Redesigning a minibinder against an M23 peptidase domain

The target is a peptidase M23 domain-containing protein.

Target sequence: MPAGGAVARPGPIAPDPPPVATARFGWPLGGPPPVARRFEPPPRPWLPGHRGVDLAAAPDVPVRAAGPGVVRFAGRLAGRGVVSIDHADGLRTTYEPITPTVVAGQSVRAGEQIGVLEAGHPGCPVVACLHWGLRRGEVYLDPLALVGRARVRLLPTFP

Starting binder sequence: QDDSKFTLKDLYYLYYDIMDSSDIAEALFKLLAKAAKEFNNGEDEKELIKKYQKIFDKIIKKSR

Computed backbone of the complex, before any changes:
């Protein structure tokens, strides 16, 4: 069972009131874009799945950090540009395919531009989709939970 | 080149983060175990990252 309602606690020390995770994160494309492909976590690490969501947009639009953090990676992997960002509470977001405008180690604010969207994401029904991923450690999470759009699950709360 | 340490585990999960195909997921899983063994045997982490990034790029490009 993943860490169910992903609650982010930003900042280095205990905040005054606990922030709501969705209040700290926003869409990486400036508004709620069409969701071309939903989160479909694989049942096992080696099986098929979709480890994030695909968001439809025009090519070359700005891509923005979903929340505050530090850029963990900015570069090319297997012929496509990728940025990943470490956030509070062990959360990491990933953005591809983008041409990065930031470098590893750079601090970013929520909404700060981190690159521009590249065309040609596989399986995208239009010219460009942003693949947007979220995980905590080794557990993939639905990034739509950050913006209040994840499907509600009838799961028990943590013991 | 950055302020935070980039590790073999970071490399592995970056490729999993962008993986579209099940056909390579098992290969990446086995290669992580192999890389971890080499690291635990004292191999230089920077050299392992270079080695395995080349292998992972090849695997993902072939799956397309």
């Amino acid at each position: 069972m993943p860490a169910g309602g992903a609650v982010a606690r930003p900042g280095p020390i205990a905040p005054d009131p606990p922030p709501v995770a969705t209040a700290r994160f926003g869409w990486p494309l400036g508004g709620p874009p069409p969701v071309a492909r939903r989160f479909e976590p694989p049942p096992r690490p080696w099986l098929p799945g979709h480890r994030g969501v695909d968001l439809a947009a025009a090519p070359d639009v700005p891509v923005r950090a979903a929340g505050p953090g530090v850029v963990r990676f900015a570069g090319r992997l297997a012929g496509r540009g990728v940025v990943s960002i470490d956030h509070a509470d062990g959360l990491r977001t990933t953005y591809e395919p983008i041409t990065p405008t930031v470098v590893a180690g750079q601090s970013v604010r929520a909404g700060e531009q981190i690159g521009v969207l590249e065309a040609g994401h596989p399986g995208c029904p239009v010219v460009a989709c942003l693949h947007w991923g979220l995980r905590r450690g080794e557990v993939y999470l639905d990034p739509l939970a950050l913006v209040g759009r994840a499907r509600v699950r009838l799961l028990p709360t943590f013991p | 080149q950055d302020d935070s340490k980039f590790t073999l585990k970071d490399l592995y999960y970056l490729y999993y983060d962008i993986m579209d195909s099940s056909d390579i997921a098992e290969a990446l899983f086995k290669l992580l175990a192999k890389a971890a063994k080499e690291f635990n045997n004292g191999e230089d982490e920077k050299e392992l990252i270079k080695k395995y990034q080349k292998i992972f790029d090849k695997i993902i490009k072939k799956s397309r």

All structures and binding effects described here are computed predictions, and none has been tested in an experiment.

The first trial makes two replacements in the binder, Y13F and D17Y. On its first helix, Tyr13 rests against the target's Arg135 and Glu138, while Asp17 forms a salt bridge with target Arg135 and hydrogen bonds with Thr94 and Tyr140. The pair is expected to hurt, and no reliable binding pose emerges. Trading a small, well-connected acid for a bulky ring is a plausible cause.

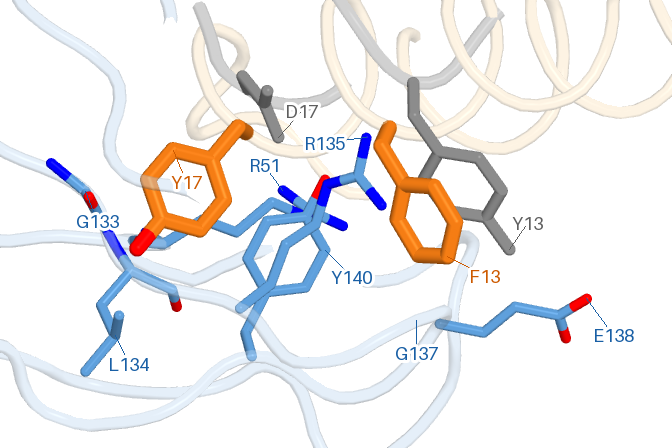
D17Y and Y13F near target Arg135, Glu138 and Tyr140, with old side chains gray, new ones orange and target residues blue. In every panel, a dashed line is a polar contact in that particular model; the text counts only contacts that most of the models share.

Trial 2 applies D2N, M19R and D20G to the starting binder's loops. Asp2 and Met19 graze target Arg72 and Arg51, respectively, and Asp20 sits near the like-charged target Glu96. This variant is predicted to bind more weakly and cannot be placed with confidence. The new arginine may repel target Arg51, or glycine may loosen the loop.

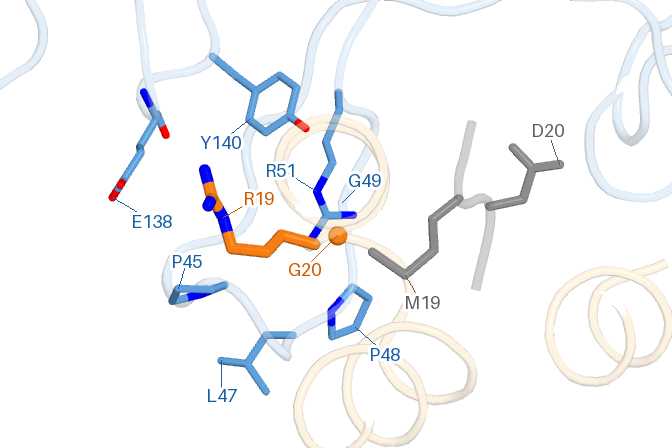
D20G and M19R near target Pro48, Gly49 and Arg51.

Trial 3 tries Y12V and Y16M on the first helix. Tyr12 has no steady target contact, while Tyr16 lies against target Pro45 and Tyr140 and hydrogen-bonds to the proline's backbone. The replacements are expected to help, making this the best design so far. Val12 remains free of the target, and Met16 only brushes its Pro45, Arg51 and Tyr140, so the contacts do not explain the gain.

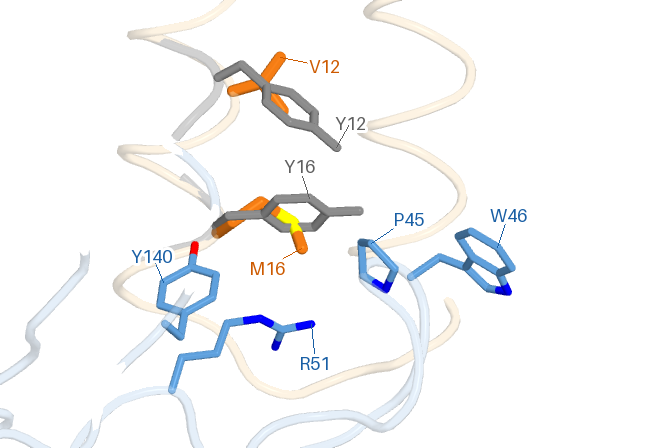
Y16M and Y12V with target Pro45, Arg51 and Tyr140.

Trial 4 combines Y13A, M16G and K61R. Binder Tyr13 leans on target Arg135, Glu138 and Tyr140, Met16 makes its light contacts, and Lys61, on the third helix, meets target Ala78. Binding is predicted to be far weaker, with no dependable pose. Alanine probably gives up useful packing, and glycine may destabilize the helix.

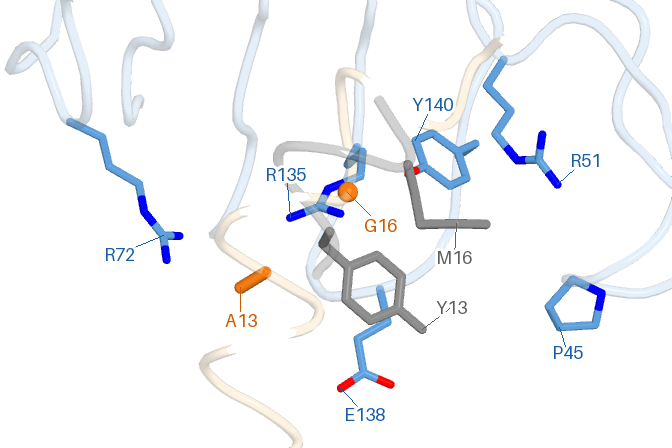
Y13A and M16G near target Arg51, Arg135, Glu138 and Tyr140.

Trial 5 pairs K5E with Y13T, changing that same tyrosine and a loop lysine whose backbone hydrogen-bonds to target Arg72. Predicted binding is about the same, and neither replacement is kept. Glu5 loses the contact and Thr13 only skims the target, but binder Phe6 and Ser21 pick up contacts that may compensate. A ring at position 13 appears dispensable in this setting.

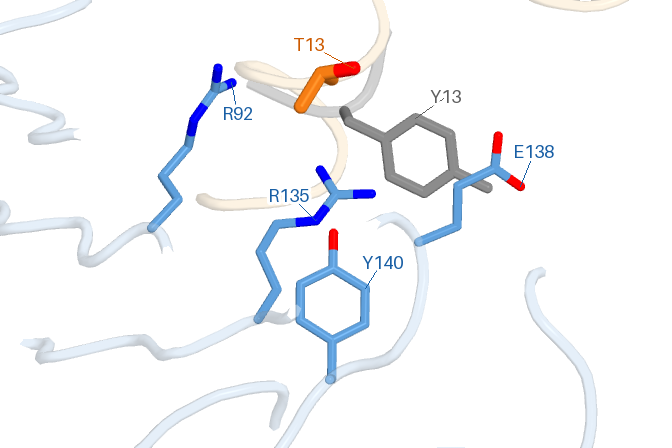
Y13T among target Arg92, Arg135, Glu138 and Tyr140.

Trial 6 introduces D2E, D10E and I18Y. Binder Asp2 has no steady partner, Asp10 forms salt bridges with target Arg72 and Arg92, and Ile18 nestles against target Leu77, Val82 and Glu96. The set is expected to hurt badly and yields no trustworthy pose. Tyrosine may be too large for the space, though lengthening Asp10 could also upset its bridges.

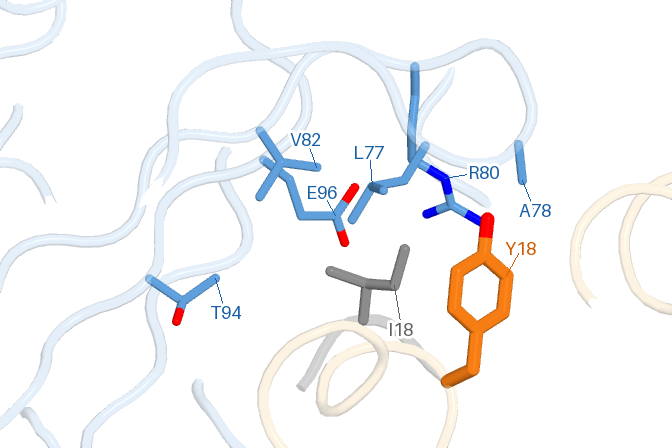
I18Y beside target Leu77, Val82 and Glu96.

Trial 7 tests D17Y with R64V. Binder Asp17 bonds to target Thr94, Arg135 and Tyr140, while the terminal Arg64 lies near another positive charge, target Arg80. The variant is predicted to bind far more weakly, and its position is uncertain. Both trials containing Tyr17 fare poorly, suggesting that this polar site resists a large ring, although neither isolates it.

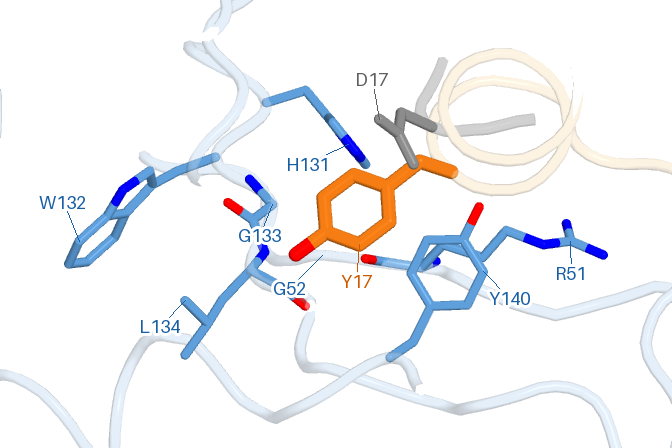
D17Y near target Arg51, His131 and Tyr140.

Trial 8 spans all three helices with Y13K, E26N, F29A and Q53L. Tyr13 sits on target Arg135, Glu138 and Tyr140, and Phe29 on target Pro45 and Trp46. Binder Glu26 and Gln53 touch the target only lightly. The combination is expected to hurt greatly, leaving no convincing pose. Lysine could be repelled by target Arg135, and alanine would cover little of Trp46.

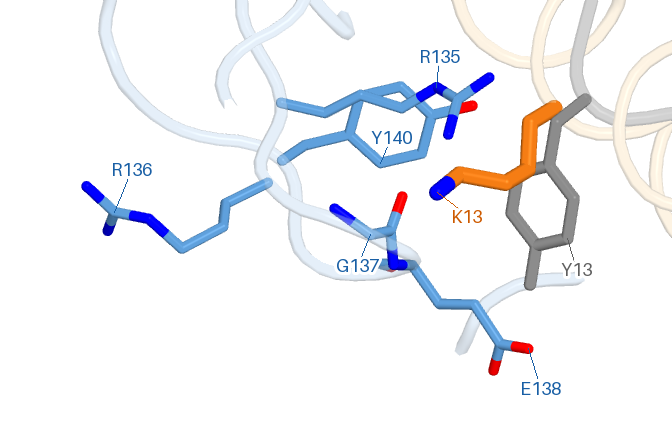
Y13K beside target Arg135, Glu138 and Tyr140.

Trial 9 changes two neighbors, D17E and I18Q. Asp17 holds its polar network around target Thr94, and Ile18 contacts target Leu77, Val82 and Glu96. Predicted to bind more tightly, this becomes the best design so far. Glu17 hydrogen-bonds to target Thr94 and His131, and Gln18 to target Glu96. These bonds may outweigh losing the Arg135 salt bridge and bringing an acid near Glu96.

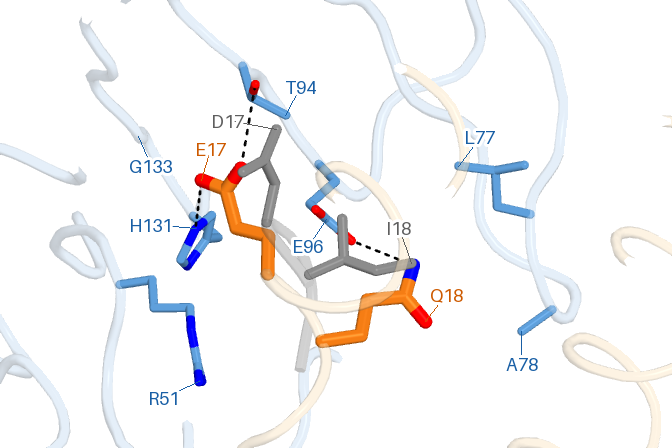
D17E and I18Q with target Thr94, Glu96 and His131.

Trial 10 makes Y13A and S21L. Besides its packing, binder Tyr13 now has a backbone hydrogen bond to target Tyr140, and loop residue Ser21 grazes target Pro48. Much weaker binding is predicted. Leu21 still grazes the proline and Ala13 keeps the backbone bond, but packing against target Arg135, Glu138 and Tyr140 disappears, making position 13 the likelier cause.

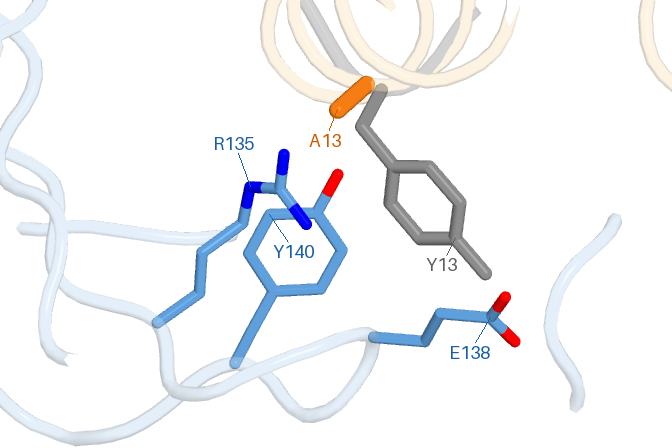
Y13A with target Arg135, Glu138 and Tyr140.

In trial 11, the replacements are N40D and Q53F. Asn40 on the second helix has no regular target partner, and Gln53 on the third hydrogen-bonds to the backbone of target Arg76. The change is expected to hurt. Asp40 adds no contact, and Phe53 settles against target Leu77, perhaps a poor exchange for the hydrogen bond.

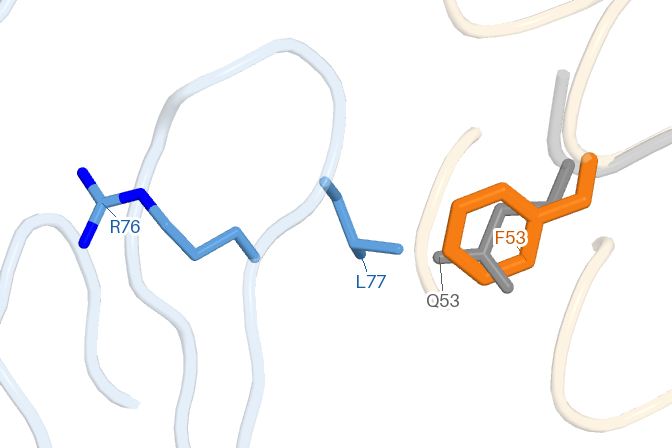
Q53F beside target Arg76 and Leu77.

Trial 12 tries D2N and Y13H, replacing an unengaged loop aspartate and the tyrosine lying on target Arg135, Glu138 and Tyr140. Predicted binding is essentially unchanged, so the pair is set aside. Asn2 brushes target Arg72 and Ala104, while His13 preserves the packing and adds a hydrogen bond to Tyr140. The smaller ring seems an adequate substitute.

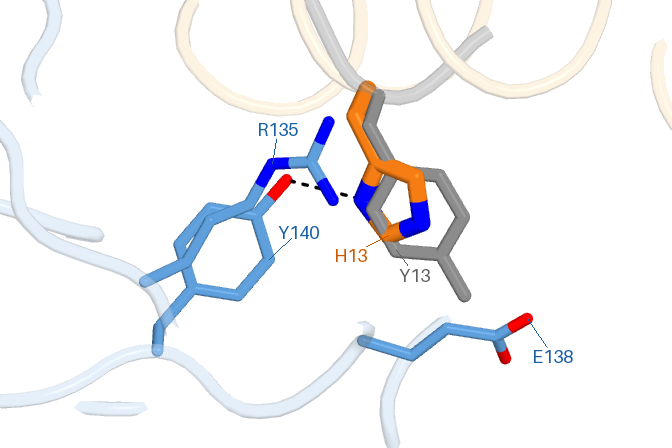
Y13H with target Arg135, Glu138 and Tyr140.

Trial 13 brings together V12F, S22P and F29Y. Binder Val12 lacks a steady contact, while on the second helix Ser22 skims target Pro48 and Phe29 rests on target Trp46. The trio is expected to help and is carried forward. Pro22 now sits against Pro48, Phe12 stays unengaged, and Tyr29 makes only light contact. Elsewhere, binder Gln18 gains a hydrogen bond to target His131 as Glu17 loses its bond to target Thr94. Proline often suits the start of a helix and may contribute, but its effect is not isolated.

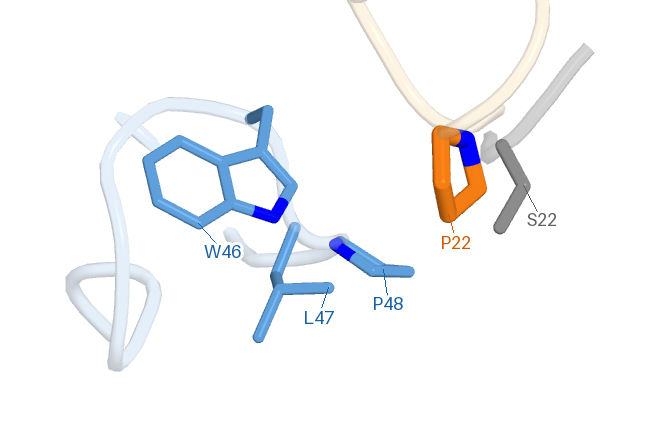
S22P near target Trp46, Leu47 and Pro48.

Trial 14 combines D2N, Y13H, E26A and R64Q. Binder Asp2 and Glu26 have no steady partners, Arg64 grazes target Ala78, and Tyr13 lies on target Arg135 and Glu138, hydrogen-bonding to the latter. The result is predicted to bind more tightly and becomes the best design so far. His13 keeps the packing without that bond, and the other new residues make no lasting contact. Binder Asp10 gains a salt bridge to target Arg135, and Tyr29 settles onto target Trp46. Since D2N and Y13H were neutral earlier, the benefit may involve E26A, R64Q or the changed background.

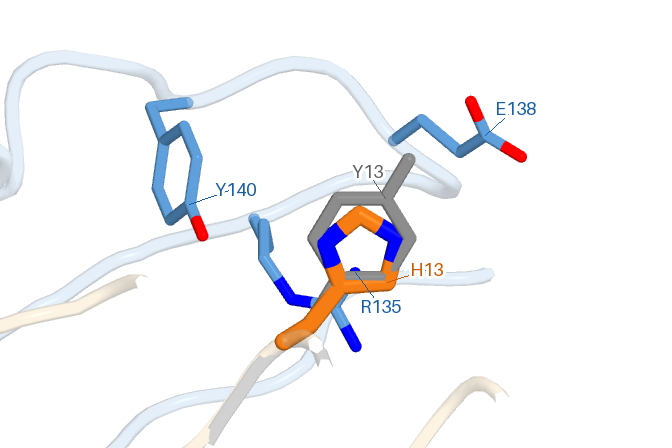
Y13H beside target Arg135, Glu138 and Tyr140.

Trial 15 tests D20E, A25V and K61I. Binder Asp20 brushes target Pro48, Ala25 sits on target Trp46, and Lys61 now has no steady contact. The set is expected to make little difference and is not kept. Glu20 forms a salt bridge with target Arg37, Val25 stays on the tryptophan, and Ile61 reaches target Ala78. The added contacts bring no evident benefit.

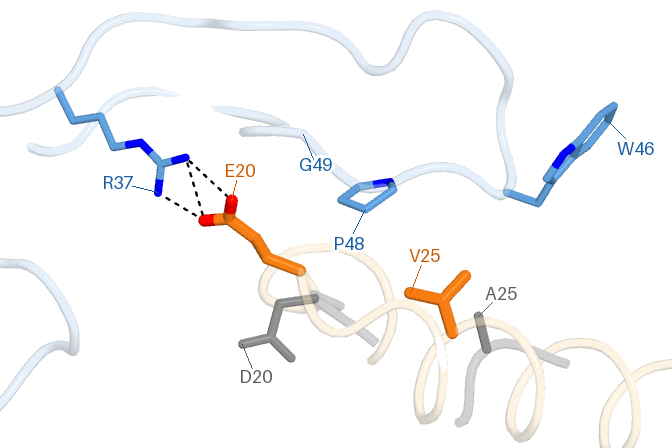
D20E and A25V with target Arg37, Trp46 and Gly49.

Trial 16 introduces K5W, Y15W and E17Q. Binder Lys5 grazes target Arg72, Tyr15 covers target Leu77, and Glu17 contacts target Thr94 and His131. The variant is predicted to bind much more weakly. Trp5 spreads over the surface around Arg72, and Gln17 keeps the His131 hydrogen bond, but Trp15 leaves Leu77. Binder Gln18 and Ala25 also lose their holds on target His131 and Trp46. Those losses probably outweigh the new packing.

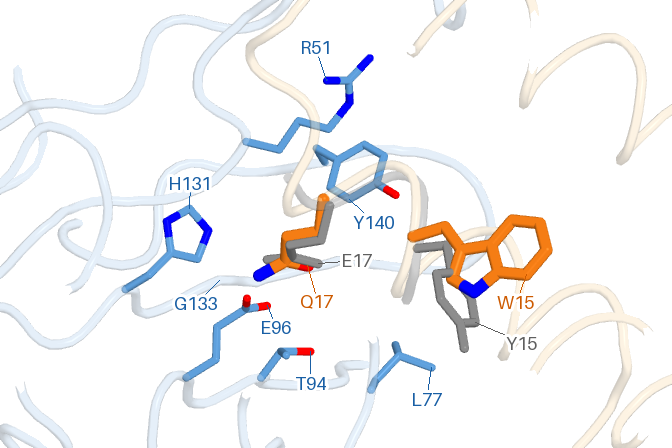
E17Q and Y15W near target Leu77, Thr94 and His131.

Trial 17 makes S4W, E17D, Q18S and I60E. Binder Ser4 is unengaged, Glu17 and Gln18 both hydrogen-bond to target His131, and Ile60 rests on target Ala78. These replacements are expected to hurt severely. Trp4 finds the surface around target Arg72, Asp17 bonds to target Thr94 and Tyr140, Ser18 bonds to target Glu96, and Glu60 pairs with target Arg80. The shorter residues at 17 and 18 may seat the binder differently, since its Asp10 loses target Arg135 and its Ala25 loses target Trp46.

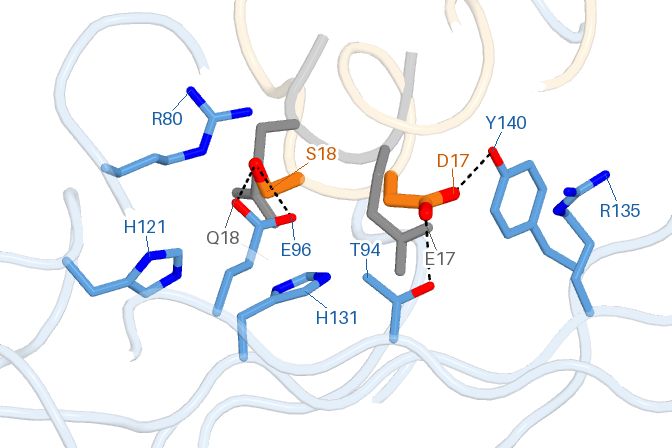
E17D and Q18S among target Thr94, Glu96, His131 and Tyr140.

Trial 18 tries K5G, S21Y, I24G and I60V. Binder Lys5 and Ser21 lightly touch target Arg72 and Trp46, Ile24 has no steady target contact, and Ile60 meets target Ala78. Weaker binding is predicted. Gly5 and Tyr21 make only glancing contacts and Val60 stays on Ala78, but binder Glu17 loses packing on target His131 and Gln18 its hydrogen bond there. Glycine in the second helix may loosen the supporting fold.

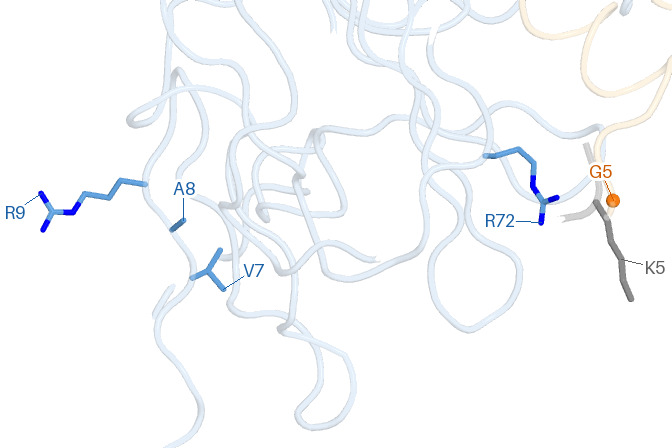
K5G near target Val7, Ala8, Arg9 and Arg72.

The best design overall comes from trial 14 and is predicted to bind far more tightly than the start, with a confidently modeled interface. Relative to the starting binder, it carries D2N, Y12F, Y13H, Y16M, D17E, I18Q, S22P, E26A, F29Y and R64Q.

Final sequence: QNDSKFTLKDLFHLYMEQMDSPDIAAALYKLLAKAAKEFNNGEDEKELIKKYQKIFDKIIKKSQ

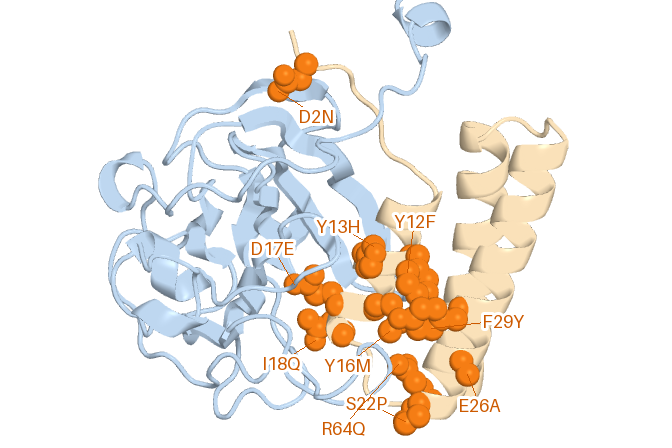
The final complex, with the target pale blue, the binder pale orange and side chains that differ from the start as orange spheres.

The predictions favor an interface built on the binder's first helix. Long polar side chains, Glu17 and Gln18, reach the target's Thr94, Glu96 and His131. Complementary charges sit nearby, with binder Asp10 facing target Arg92 and Arg135, and Lys9 facing target Glu138. Position 13 suits histidine or tyrosine and tolerates threonine in one combination.

Around this center, the favored design covers nonpolar patches. Binder Phe6, Leu14 and Tyr15 lie over target Phe73 and Leu77, binder Pro22 meets target Pro48, and binder Ala25 and Tyr29 rest on target Trp46. On the third helix, Gln53 and Asp57 hydrogen-bond to the target's backbone, while Ile60 covers target Ala78.

Although the evidence comes from combined replacements, the predictions argue against tyrosine at binder positions 17 or 18, shortening both together, alanine or lysine at 13, and glycine within helices. They also favor preserving the contacts with target His131, Leu77 and Trp46 over adding bulky residues to the binder's opening loop.